The starting design was an antibody Fv modelled against an antibiotic biosynthesis monooxygenase from Hyphomicrobiales.

Target: MSAAKIYLDGYLDIPPDRREDVLSALPKHVELTLAEPGCLKFEVVESTEIAGRLLVSEIFVDQAAFEAHQTRNRASDWFRITAGIERHFEVREG

Starting design: VH: QVQLVQSGAEVKKPGASVKVSCKASGYNITLFNLNWMRQAPGQGLEWMGWINAYDGQTKYADKFQGRVTFTLDTSISTAYMELSRLRSDDTAVYYCARKGPFEPFFLYWGQGTLVTVSS VL: DVVMTQSPLSLPVTLGQPASISCRSSQSLPKYSPTENLHWYLQKPGQSPQLLIYKVSIRASGVPDRFSGSGSGTDFTLKISRVEAEDVGVYYCMQYRNGYRTFGQGTKLEIK

Computed backbone of the complex, before any changes:
């Protein structure tokens, strides 16, 4: 039996004065996340409707892969660069 | 159902610290920001900050920066708020509250924890 | 910082009469939201606060239609068309901006 996949969808809103730094850091964050063994999808795109909003869509093969991602993320430059930016995520098992 | 159950009342002396717990049930505590508020006797609500369990990010209201720390123990689905160097004007009921996934308002509130600071 | 100013702070009302509570912010609501980010809570005596109205005008689940919210920019209003005994408590507006929340001082509604 395959373990349930983990799906994450949501957004974060980047303040204008932090936009350049966050967007500059984003490609590396995506690259590192896609290199994680259990990452099946990791997309972060700018909203065309709401200025400053990043839309996030993630899929991990199982809970363990998702938790490994959370651990790596906490130690990453992305975590530091996006400090204090509130996440608005919904997570479900599939 | 989603429930947030807080630890019992505390009596502390000035200069001490207090650690209030907020145990979550009915949802995975790692999925949502948990916010802390307080309410001094006869006063209004005051936002203290939040912790995002997903990645450990925190934000503290300026008034509490340097004195408050939010932590999580995900193994027991419990969040903590620790306030240090207590003063008598820290006497208040402290609340934890959870937002919905996409919106910043609070859907679920703990029952409150009275912290009394007196000499 | 954003300051939220409520008026009145004390609101004695006769049963069955309308009530109106004002909330004014020192700055326009955050530009990061697609809608106004002002919300209303009711704290009944001896209870934790509970969500009453969100996004300016949307009633939370179970909230009677005698409650309504309106406003934009810096000025917001909560109205109760006919006050009932269970409406007693303290009403708070709350705004959200850049991860920060700020409550108004509260309006204590009492039956006179």
């Amino acid at each position: 039996m395959s373990a349930a996949k983990i799906y994450l969808d949501g957004y974060l809103d980047i303040p204008p004065d932090r936009r350049e730094d966050v967007l500059s850091a984003l490609p590396k964050h995506v690259e590192l996340t896609l290199a994680e063994p259990g990452c099946l999808k990791f997309e972060v795109v700018e909203s065309t409707e709401i200025a400053g909003r990043l839309l996030v869509s993630e899929i991990f093969v199982d809970q363990a892969a998702f938790e490994a991602h959370q651990t790596r993320n906490r130690a990453s430059d992305w975590f530091r660069i996006t400090a204090g930016i509130e996440r608005h995520f919904e997570v479900r098992e599939g | 159902q989603v429930q947030l159950v807080q630890s019992g009342a505390e009596v502390k002396k000035p200069g001490a610290s207090v650690k209030v717990s907020c145990k979550a049930s009915g949802y995975n505590i790692t999925l949502f920001n948990l916010n802390w508020m307080r309410q001094a006797p006869g006063q209004g609500l005051e936002w203290m900050g939040w912790i995002n369990a997903y990645d450990g990010q925190t934000k503290y209201a300026d008034k509490f920066q340097g004195r408050v720390t939010f932590t999580l123990d995900t193994s027991i689905s419990t969040a903590y708020m620790e306030l240090s160097r207590l003063r008598s004007d820290d006497t208040a009921v402290y609340y934890c509250a959870r937002k919905g996934p996409f919106e910043p308002f609070f859907l679920y509130w703990g029952q409150g924890t009275l912290v009394t600071v007196s000499s | 910082d954003v300051v939220m100013t409520q008026s009145p702070l004390s609101l004695p009302v006769t049963l069955g009469q309308p009530a109106s509570i004002s909330c004014r912010s020192s700055q326009s609501l955050p530009k990061y939201s697609p809608t106004e980010n002002l919300h209303w809570y009711l704290q009944k005596p001896g209870q934790s606060p509970q969500l009453l109205i969100y996004k300016v005008s949307i009633r939370a689940s179970g909230v009677p239609d005698r409650f309504s919210g309106s406003g934009s920019g810096t000025d917001f209003t909560l109205k109760i068309s006919r006050v009932e005994a269970e409406d007693v408590g303290v009403y708070y507006c709350m705004q959200y901006r850049n991860g920060y929340r700020t409550f108004g001082q509260g309006t204590k509604l009492e039956i006179k």

The binding effects reported here, like the structures behind them, were computed rather than measured. Numbering is sequential along each chain, and antibody residues are marked heavy or light.

The antibody sat along a target loop and strand running from G84 to V91. Heavy W50 covered the loop, heavy P101 hydrogen-bonded to target F89 backbone to backbone, and heavy F102 lay against target G10 and E90. Heavy N33, heavy K99, light Y96 and light R101 gathered around target E86 and H88.

## Heavy F102R

Heavy F102R amounted to a large predicted downgrade to binding. The phenylalanine had bridged two target strands while its backbone hydrogen-bonded to target Y11. No reliable pose emerged with arginine, suggesting that a flexible, charged side chain was a poor substitute for the ring, despite the nearby target E90.

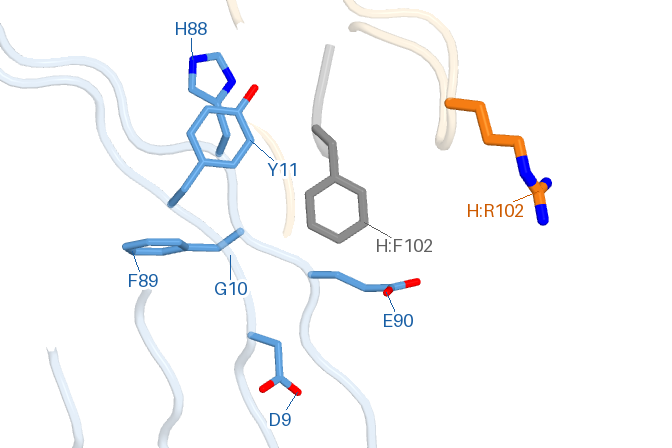
Heavy F102R overlaid on the earlier pose near target G10, Y11 and E90, with the old side chain gray, the new one orange and target residues blue. Each close-up shows one of several predicted models, with close polar atoms joined by dashes; the discussion ignores those that don't recur across predictions.

## Heavy D55R+F102I

Heavy D55R+F102I was classed as strongly affinity-reducing in the prediction. Heavy D55 had formed a salt bridge with target R87 and touched target F79. The mutant could not be placed with confidence, and either the charge reversal or the loss of the heavy F102 ring could have been responsible.

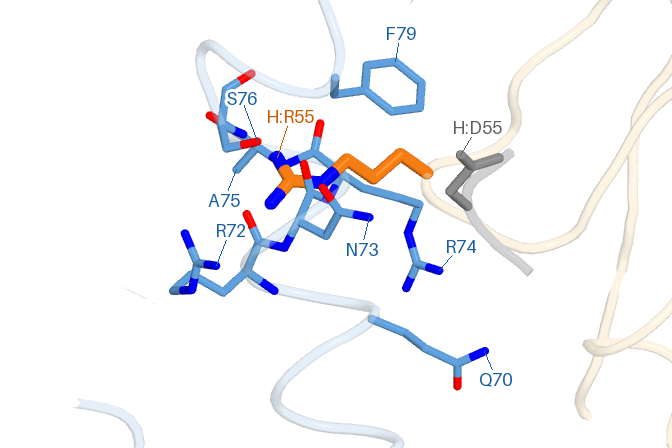
Heavy D55R overlaid on the earlier pose near target R74 and F79.

## Heavy P101V+F102Y

The heavy P101V+F102Y variant was predicted to bind far less strongly, and its pose was uncertain. Proline restricts the backbone and may have held CDR-H3 in shape for its hydrogen bond to target F89. Tyrosine also added a hydroxyl to the ring beside target G10 and E90, and the two effects could not be separated.

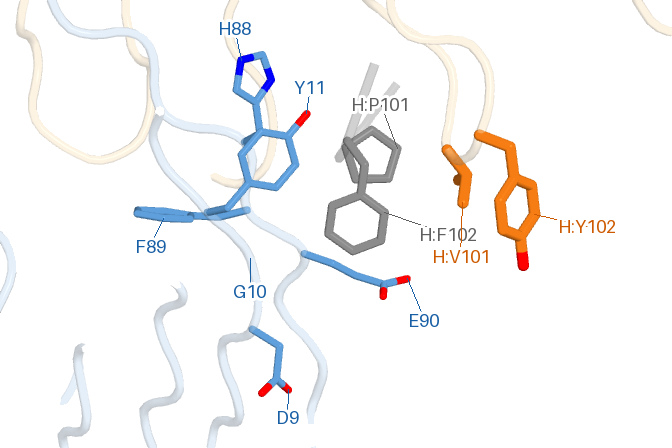
Heavy P101V+F102Y overlaid on the earlier pose near target G10, F89 and E90.

## Heavy N28R

Following heavy N28R, predicted affinity increased over the starting design. The asparagine had made no lasting contact, whereas the longer, positively charged arginine reached target E93 and formed a salt bridge. This pairing probably explained the gain, and the mutant became the best design so far.

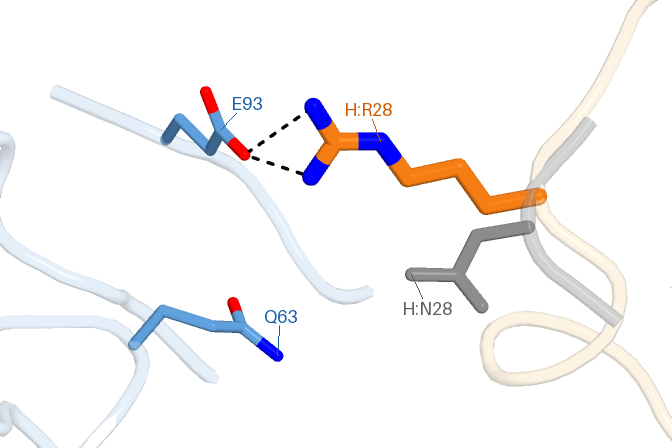
Heavy N28R with target Q63 and E93.

## Light T35L+R101N

Light T35L+R101N was a large downgrade to modelled binding. Light T35 had rested against target Y11, and light R101 had formed a salt bridge with target E86. A short, neutral asparagine cannot replace that charge, but with two mutations and no dependable pose, the cause remained uncertain.

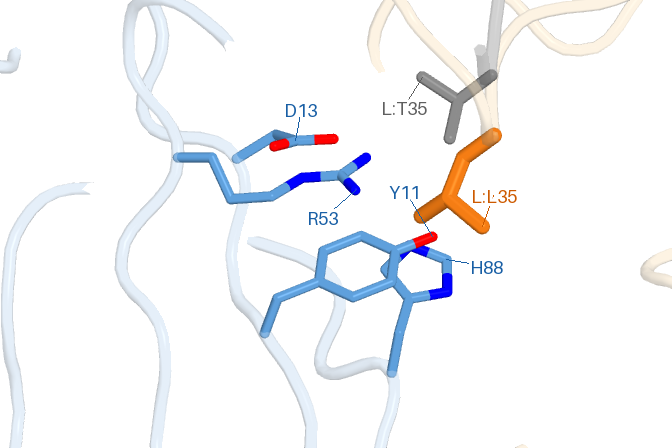
Light T35L overlaid on the earlier pose near target Y11 and R53.

## Light T35I+Y96H

The prediction classed light T35I+Y96H as affinity-reducing. Isoleucine lost the threonine's contact with target Y11, and histidine, shorter than tyrosine, kept neither hydrogen bond to target E86 and H88. Either loss could have mattered.

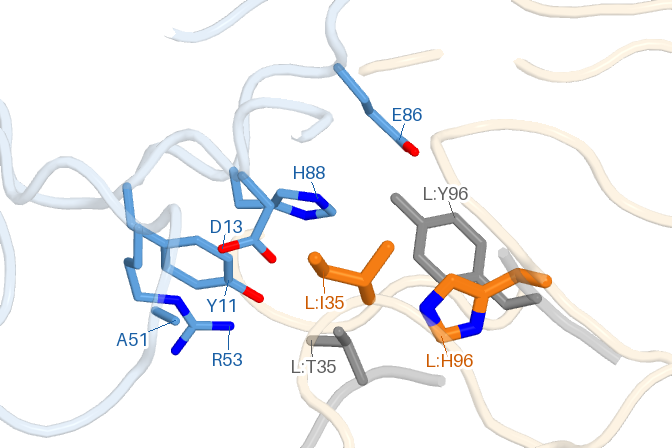
Light T35I+Y96H with target Y11, E86 and H88.

## Heavy L31W+G56F

The heavy L31W+G56F variant was expected to bind more strongly. Leucine had touched only target V91, while the broader tryptophan lay along V91, R92 and E93. Phenylalanine settled against target R74, which glycine had only grazed. Both added packing, so neither could take sole credit, and both were carried forward with heavy N28R.

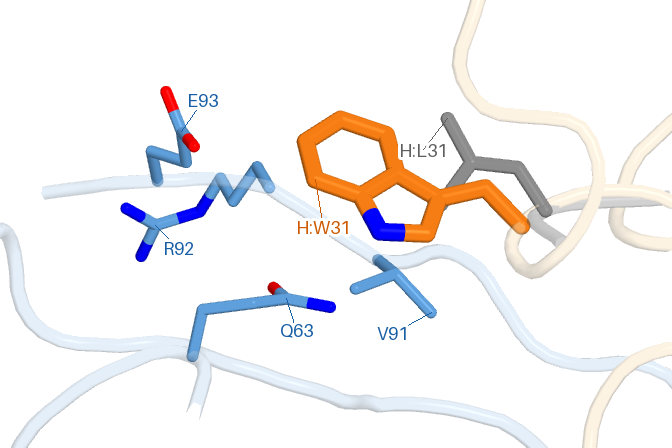
Heavy L31W with target V91, R92 and E93.

## Heavy Y54F + light Y96R

Following heavy Y54F + light Y96R, predicted affinity fell far below that of the best design so far. Heavy Y54 had sat among target L8, F66 and F89 and hydrogen-bonded to target E58 and H69. Phenylalanine removed its hydroxyl, while arginine replaced the light-chain tyrosine bonded to target E86 and H88. The pose was too uncertain to show which mattered.

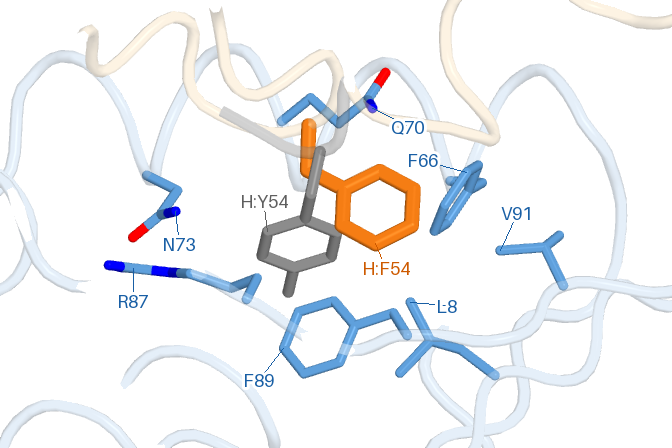
Heavy Y54F with target L8, F66 and F89.

## Heavy R28G

Heavy R28G represented a large predicted downgrade. Removing the side chain abolished the salt bridge to target E93, supporting the earlier inference that this pairing was valuable. Glycine may also have loosened CDR-H1.

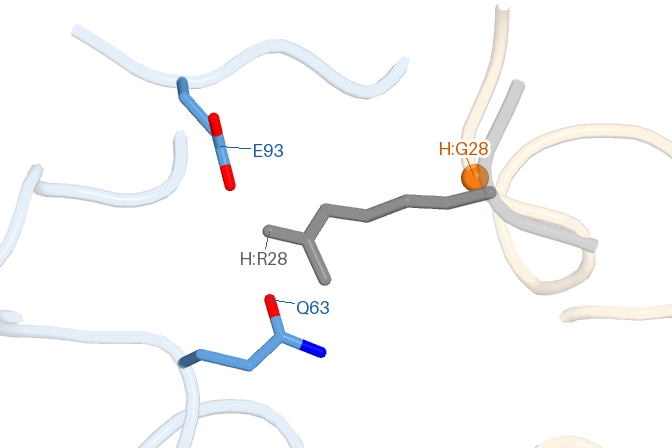
Heavy R28G with target Q63 and E93.

## Heavy N33M

Heavy N33M was computed to be affinity-reducing. The asparagine's hydrogen bond to the target R87 backbone gave way to packing against target E86, and heavy N52 lost its bonds to the backbone of target I85 and R87. A small polar residue appeared to suit this loop better than a longer nonpolar one.

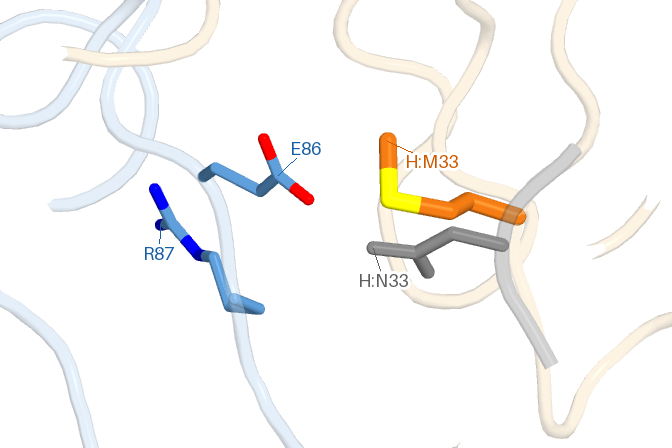
Heavy N33M with target E86 and R87.

## Heavy W31L+W50N

The heavy W31L+W50N variant was predicted to bind much less strongly. Leucine kept target V91 but lost R92 and E93. Asparagine hydrogen-bonded to target E86 but no longer covered the G84 to E86 loop. One polar contact apparently could not replace the surface of two tryptophans.

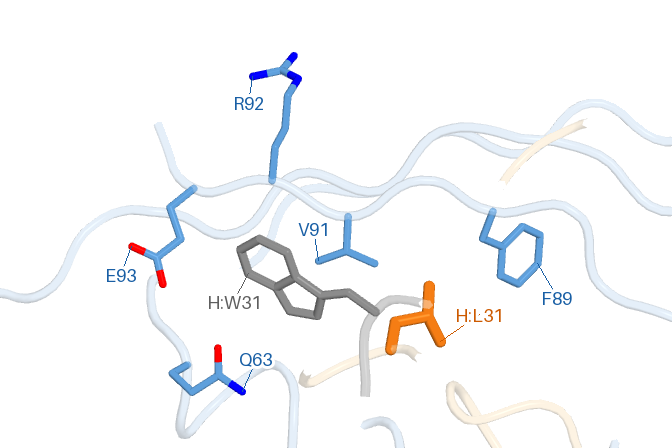
Heavy W31L with target V91, R92 and E93.

## Heavy R28Y+W31F

After heavy R28Y+W31F, modelled affinity decreased sharply, and the pose shifted. Both new rings reached target F66 and V91, and the tyrosine hydrogen-bonded to target Q63. However, the salt bridge to target E93 disappeared, and heavy W50 drew away from target I85 and E86. These losses seemed to outweigh the new hydrophobic contacts.

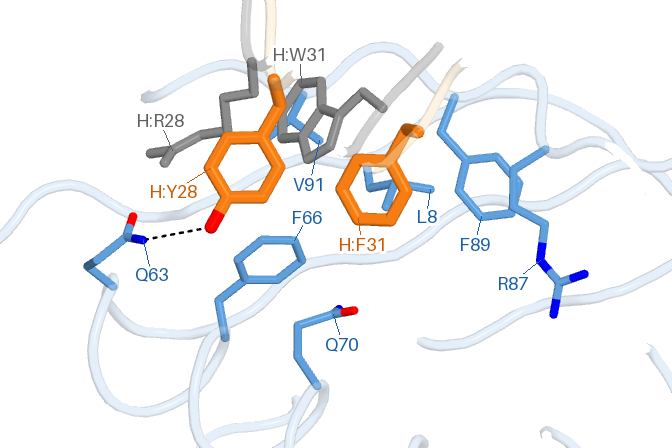
Heavy R28Y+W31F near target Q63, F66 and V91, with the old binder overlaid on the new pose.

## Heavy Y54M+F56G

Heavy Y54M+F56G was roughly neutral for predicted binding and was not kept. Methionine stayed against target L8, F66 and F89 without the tyrosine's hydrogen bonds, and glycine gave up target R74. Neither ring appeared indispensable, although the mutations might have offset each other, and new hydrogen bonds elsewhere, including heavy R28 to target Q63, may have compensated.

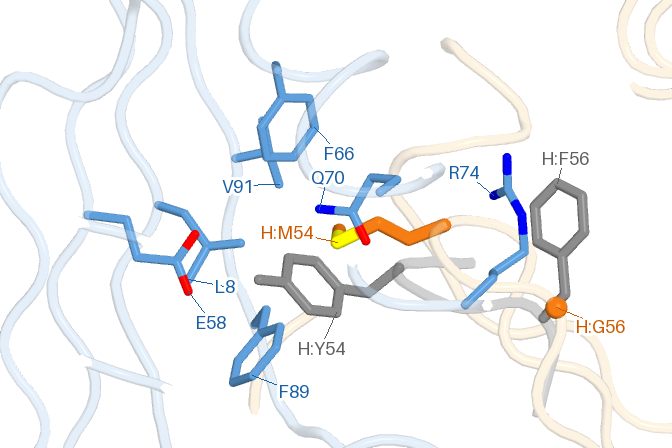
Heavy Y54M+F56G with target L8, F66, R74 and F89.

## Heavy Y54M + light K31Y

Heavy Y54M + light K31Y was classed as affinity-enhancing in the prediction. Methionine made nonpolar contacts with target F89 and V91. The new tyrosine lay against target P16, whereas lysine had found no steady partner. Nearby, light Y32 gained target P15 and P16, and light S33 hydrogen-bonded to target D13. Closer CDR-L1 contact was a plausible source of the gain, though light K31Y was never tested alone. Both mutations joined the best design so far.

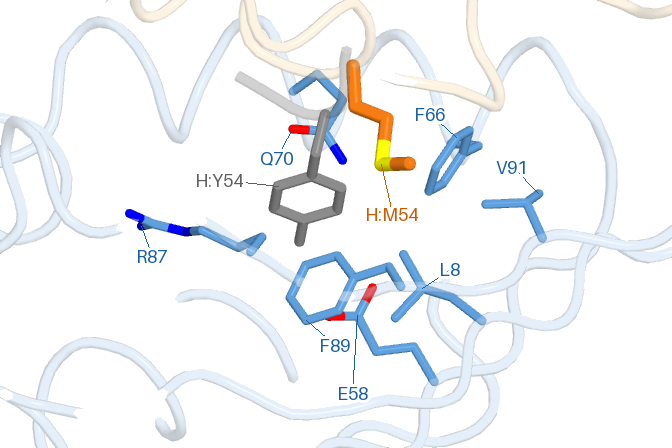
Heavy Y54M with target F66, F89 and V91.

## Heavy F102R in the updated design

The heavy F102R variant of this design was expected to bind far less strongly. Phenylalanine had packed against target Y11 and E90, but arginine only brushed E90, and the backbone hydrogen bond to Y11 was gone. As in the starting design, the site seemed to need ring packing more than a complementary charge.

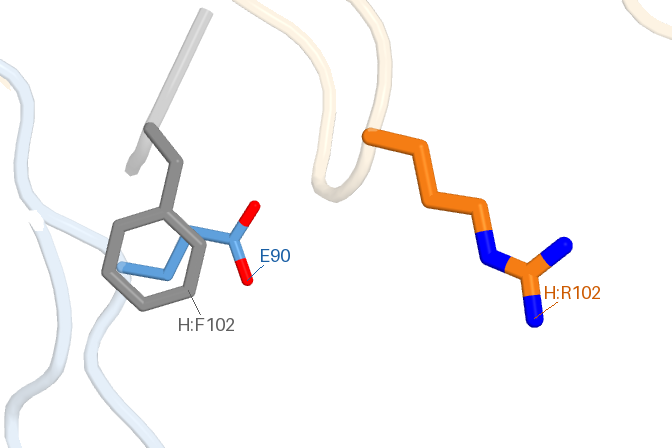
Heavy F102R near target E90, with the old binder overlaid on the new pose.

## Light Y32W

Following light Y32W, predicted affinity was roughly maintained. Tryptophan covered the same target stretch as tyrosine, D13 to P16, so the larger ring apparently had little to add. Tyrosine was retained.

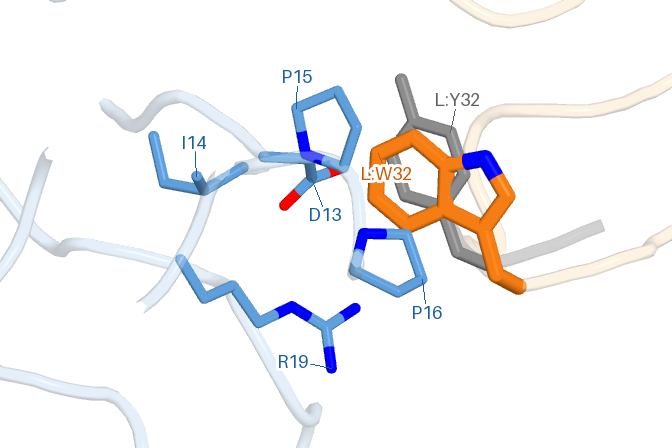
Light Y32W with target D13, I14, P15 and P16.

## Heavy W50E + light T35Q

Heavy W50E + light T35Q was a large downgrade to computed binding. Glutamate lost the tryptophan's contacts with target G84 and I85 and put a negative charge beside target E86. Glutamine kept the hydrogen bond to target Y11 but lost the one to R53. Repulsion and reduced loop coverage were likely contributors, although neither mutation was isolated.

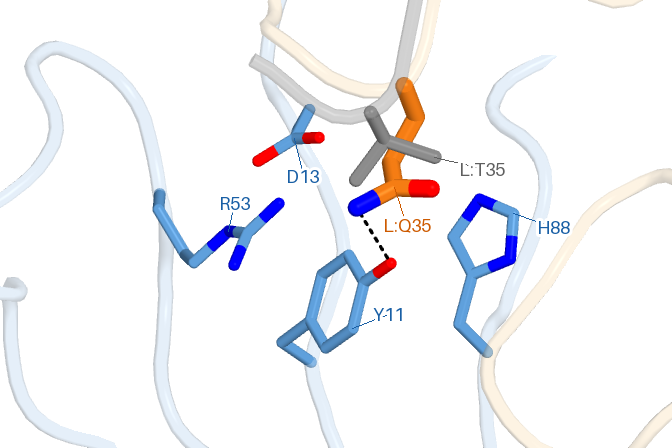
Light T35Q with target Y11 and R53.

## Heavy W31G + light Y32D

Heavy W31G + light Y32D was predicted to be affinity-reducing. Glycine gave up the packing along target V91 to E93, and aspartate left the target D13 to P16 stretch, making only a glancing contact with I50. Light S33 also lost target D13. Polar contacts gained elsewhere apparently did not make up for the two rings.

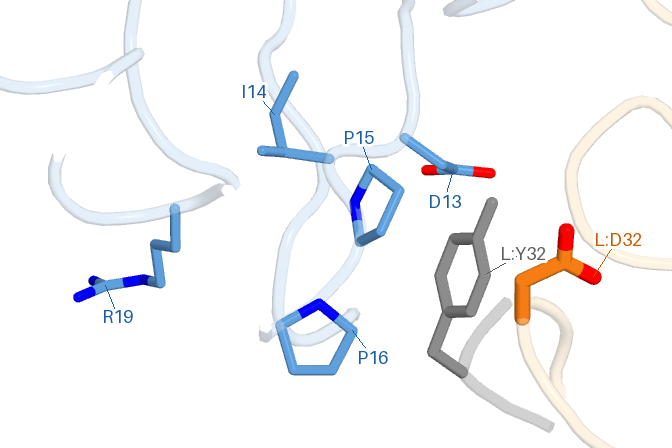
Light Y32D with target D13, P15 and P16.

## The final design and what the target favored

The best design overall carried heavy N28R+L31W+Y54M+G56F and light K31Y. It was predicted to bind far better than the start, and its interface was modelled with confidence.

Final design: VH: QVQLVQSGAEVKKPGASVKVSCKASGYRITWFNLNWMRQAPGQGLEWMGWINAMDFQTKYADKFQGRVTFTLDTSISTAYMELSRLRSDDTAVYYCARKGPFEPFFLYWGQGTLVTVSS VL: DVVMTQSPLSLPVTLGQPASISCRSSQSLPYYSPTENLHWYLQKPGQSPQLLIYKVSIRASGVPDRFSGSGSGTDFTLKISRVEAEDVGVYYCMQYRNGYRTFGQGTKLEIK

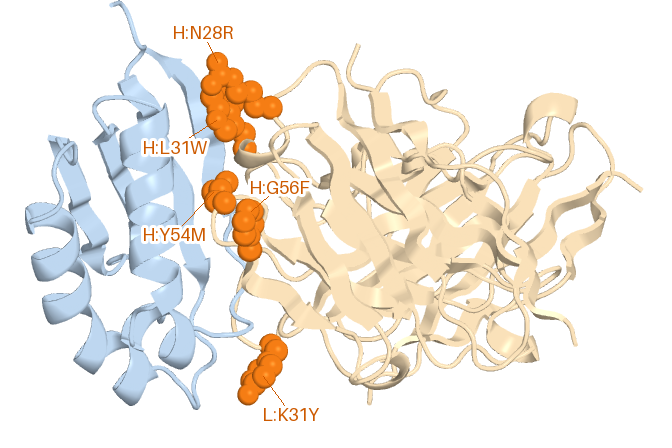
The final complex, with the target pale blue, the binder pale orange and side chains that differ from the start shown as orange spheres.

The predictions favored preserving the center of the interface and extending its edges. The clearest preferences, each supported by single mutations, were phenylalanine at heavy 102 against target Y11 and E90, arginine at heavy 28 for target E93, and a small polar asparagine over methionine at heavy 33.

Paired mutations suggested keeping heavy P101 against the target strand, heavy W50 over the target G84 to E86 loop, light Y96 and R101 as polar partners for target E86, and light T35 beside target Y11 and R53. At the edges, they favored tryptophan at heavy 31 along target V91 to E93, and aromatic rings at light 31 and 32 along target D13 to P16. Heavy 54 accepted tyrosine or methionine, and light 32 tyrosine or tryptophan.

The predictions disfavored designs that replaced the heavy F102 ring with a charge, put an acid beside target E86, stripped away broad aromatic contacts or gave up the salt bridges to target E86 and E93.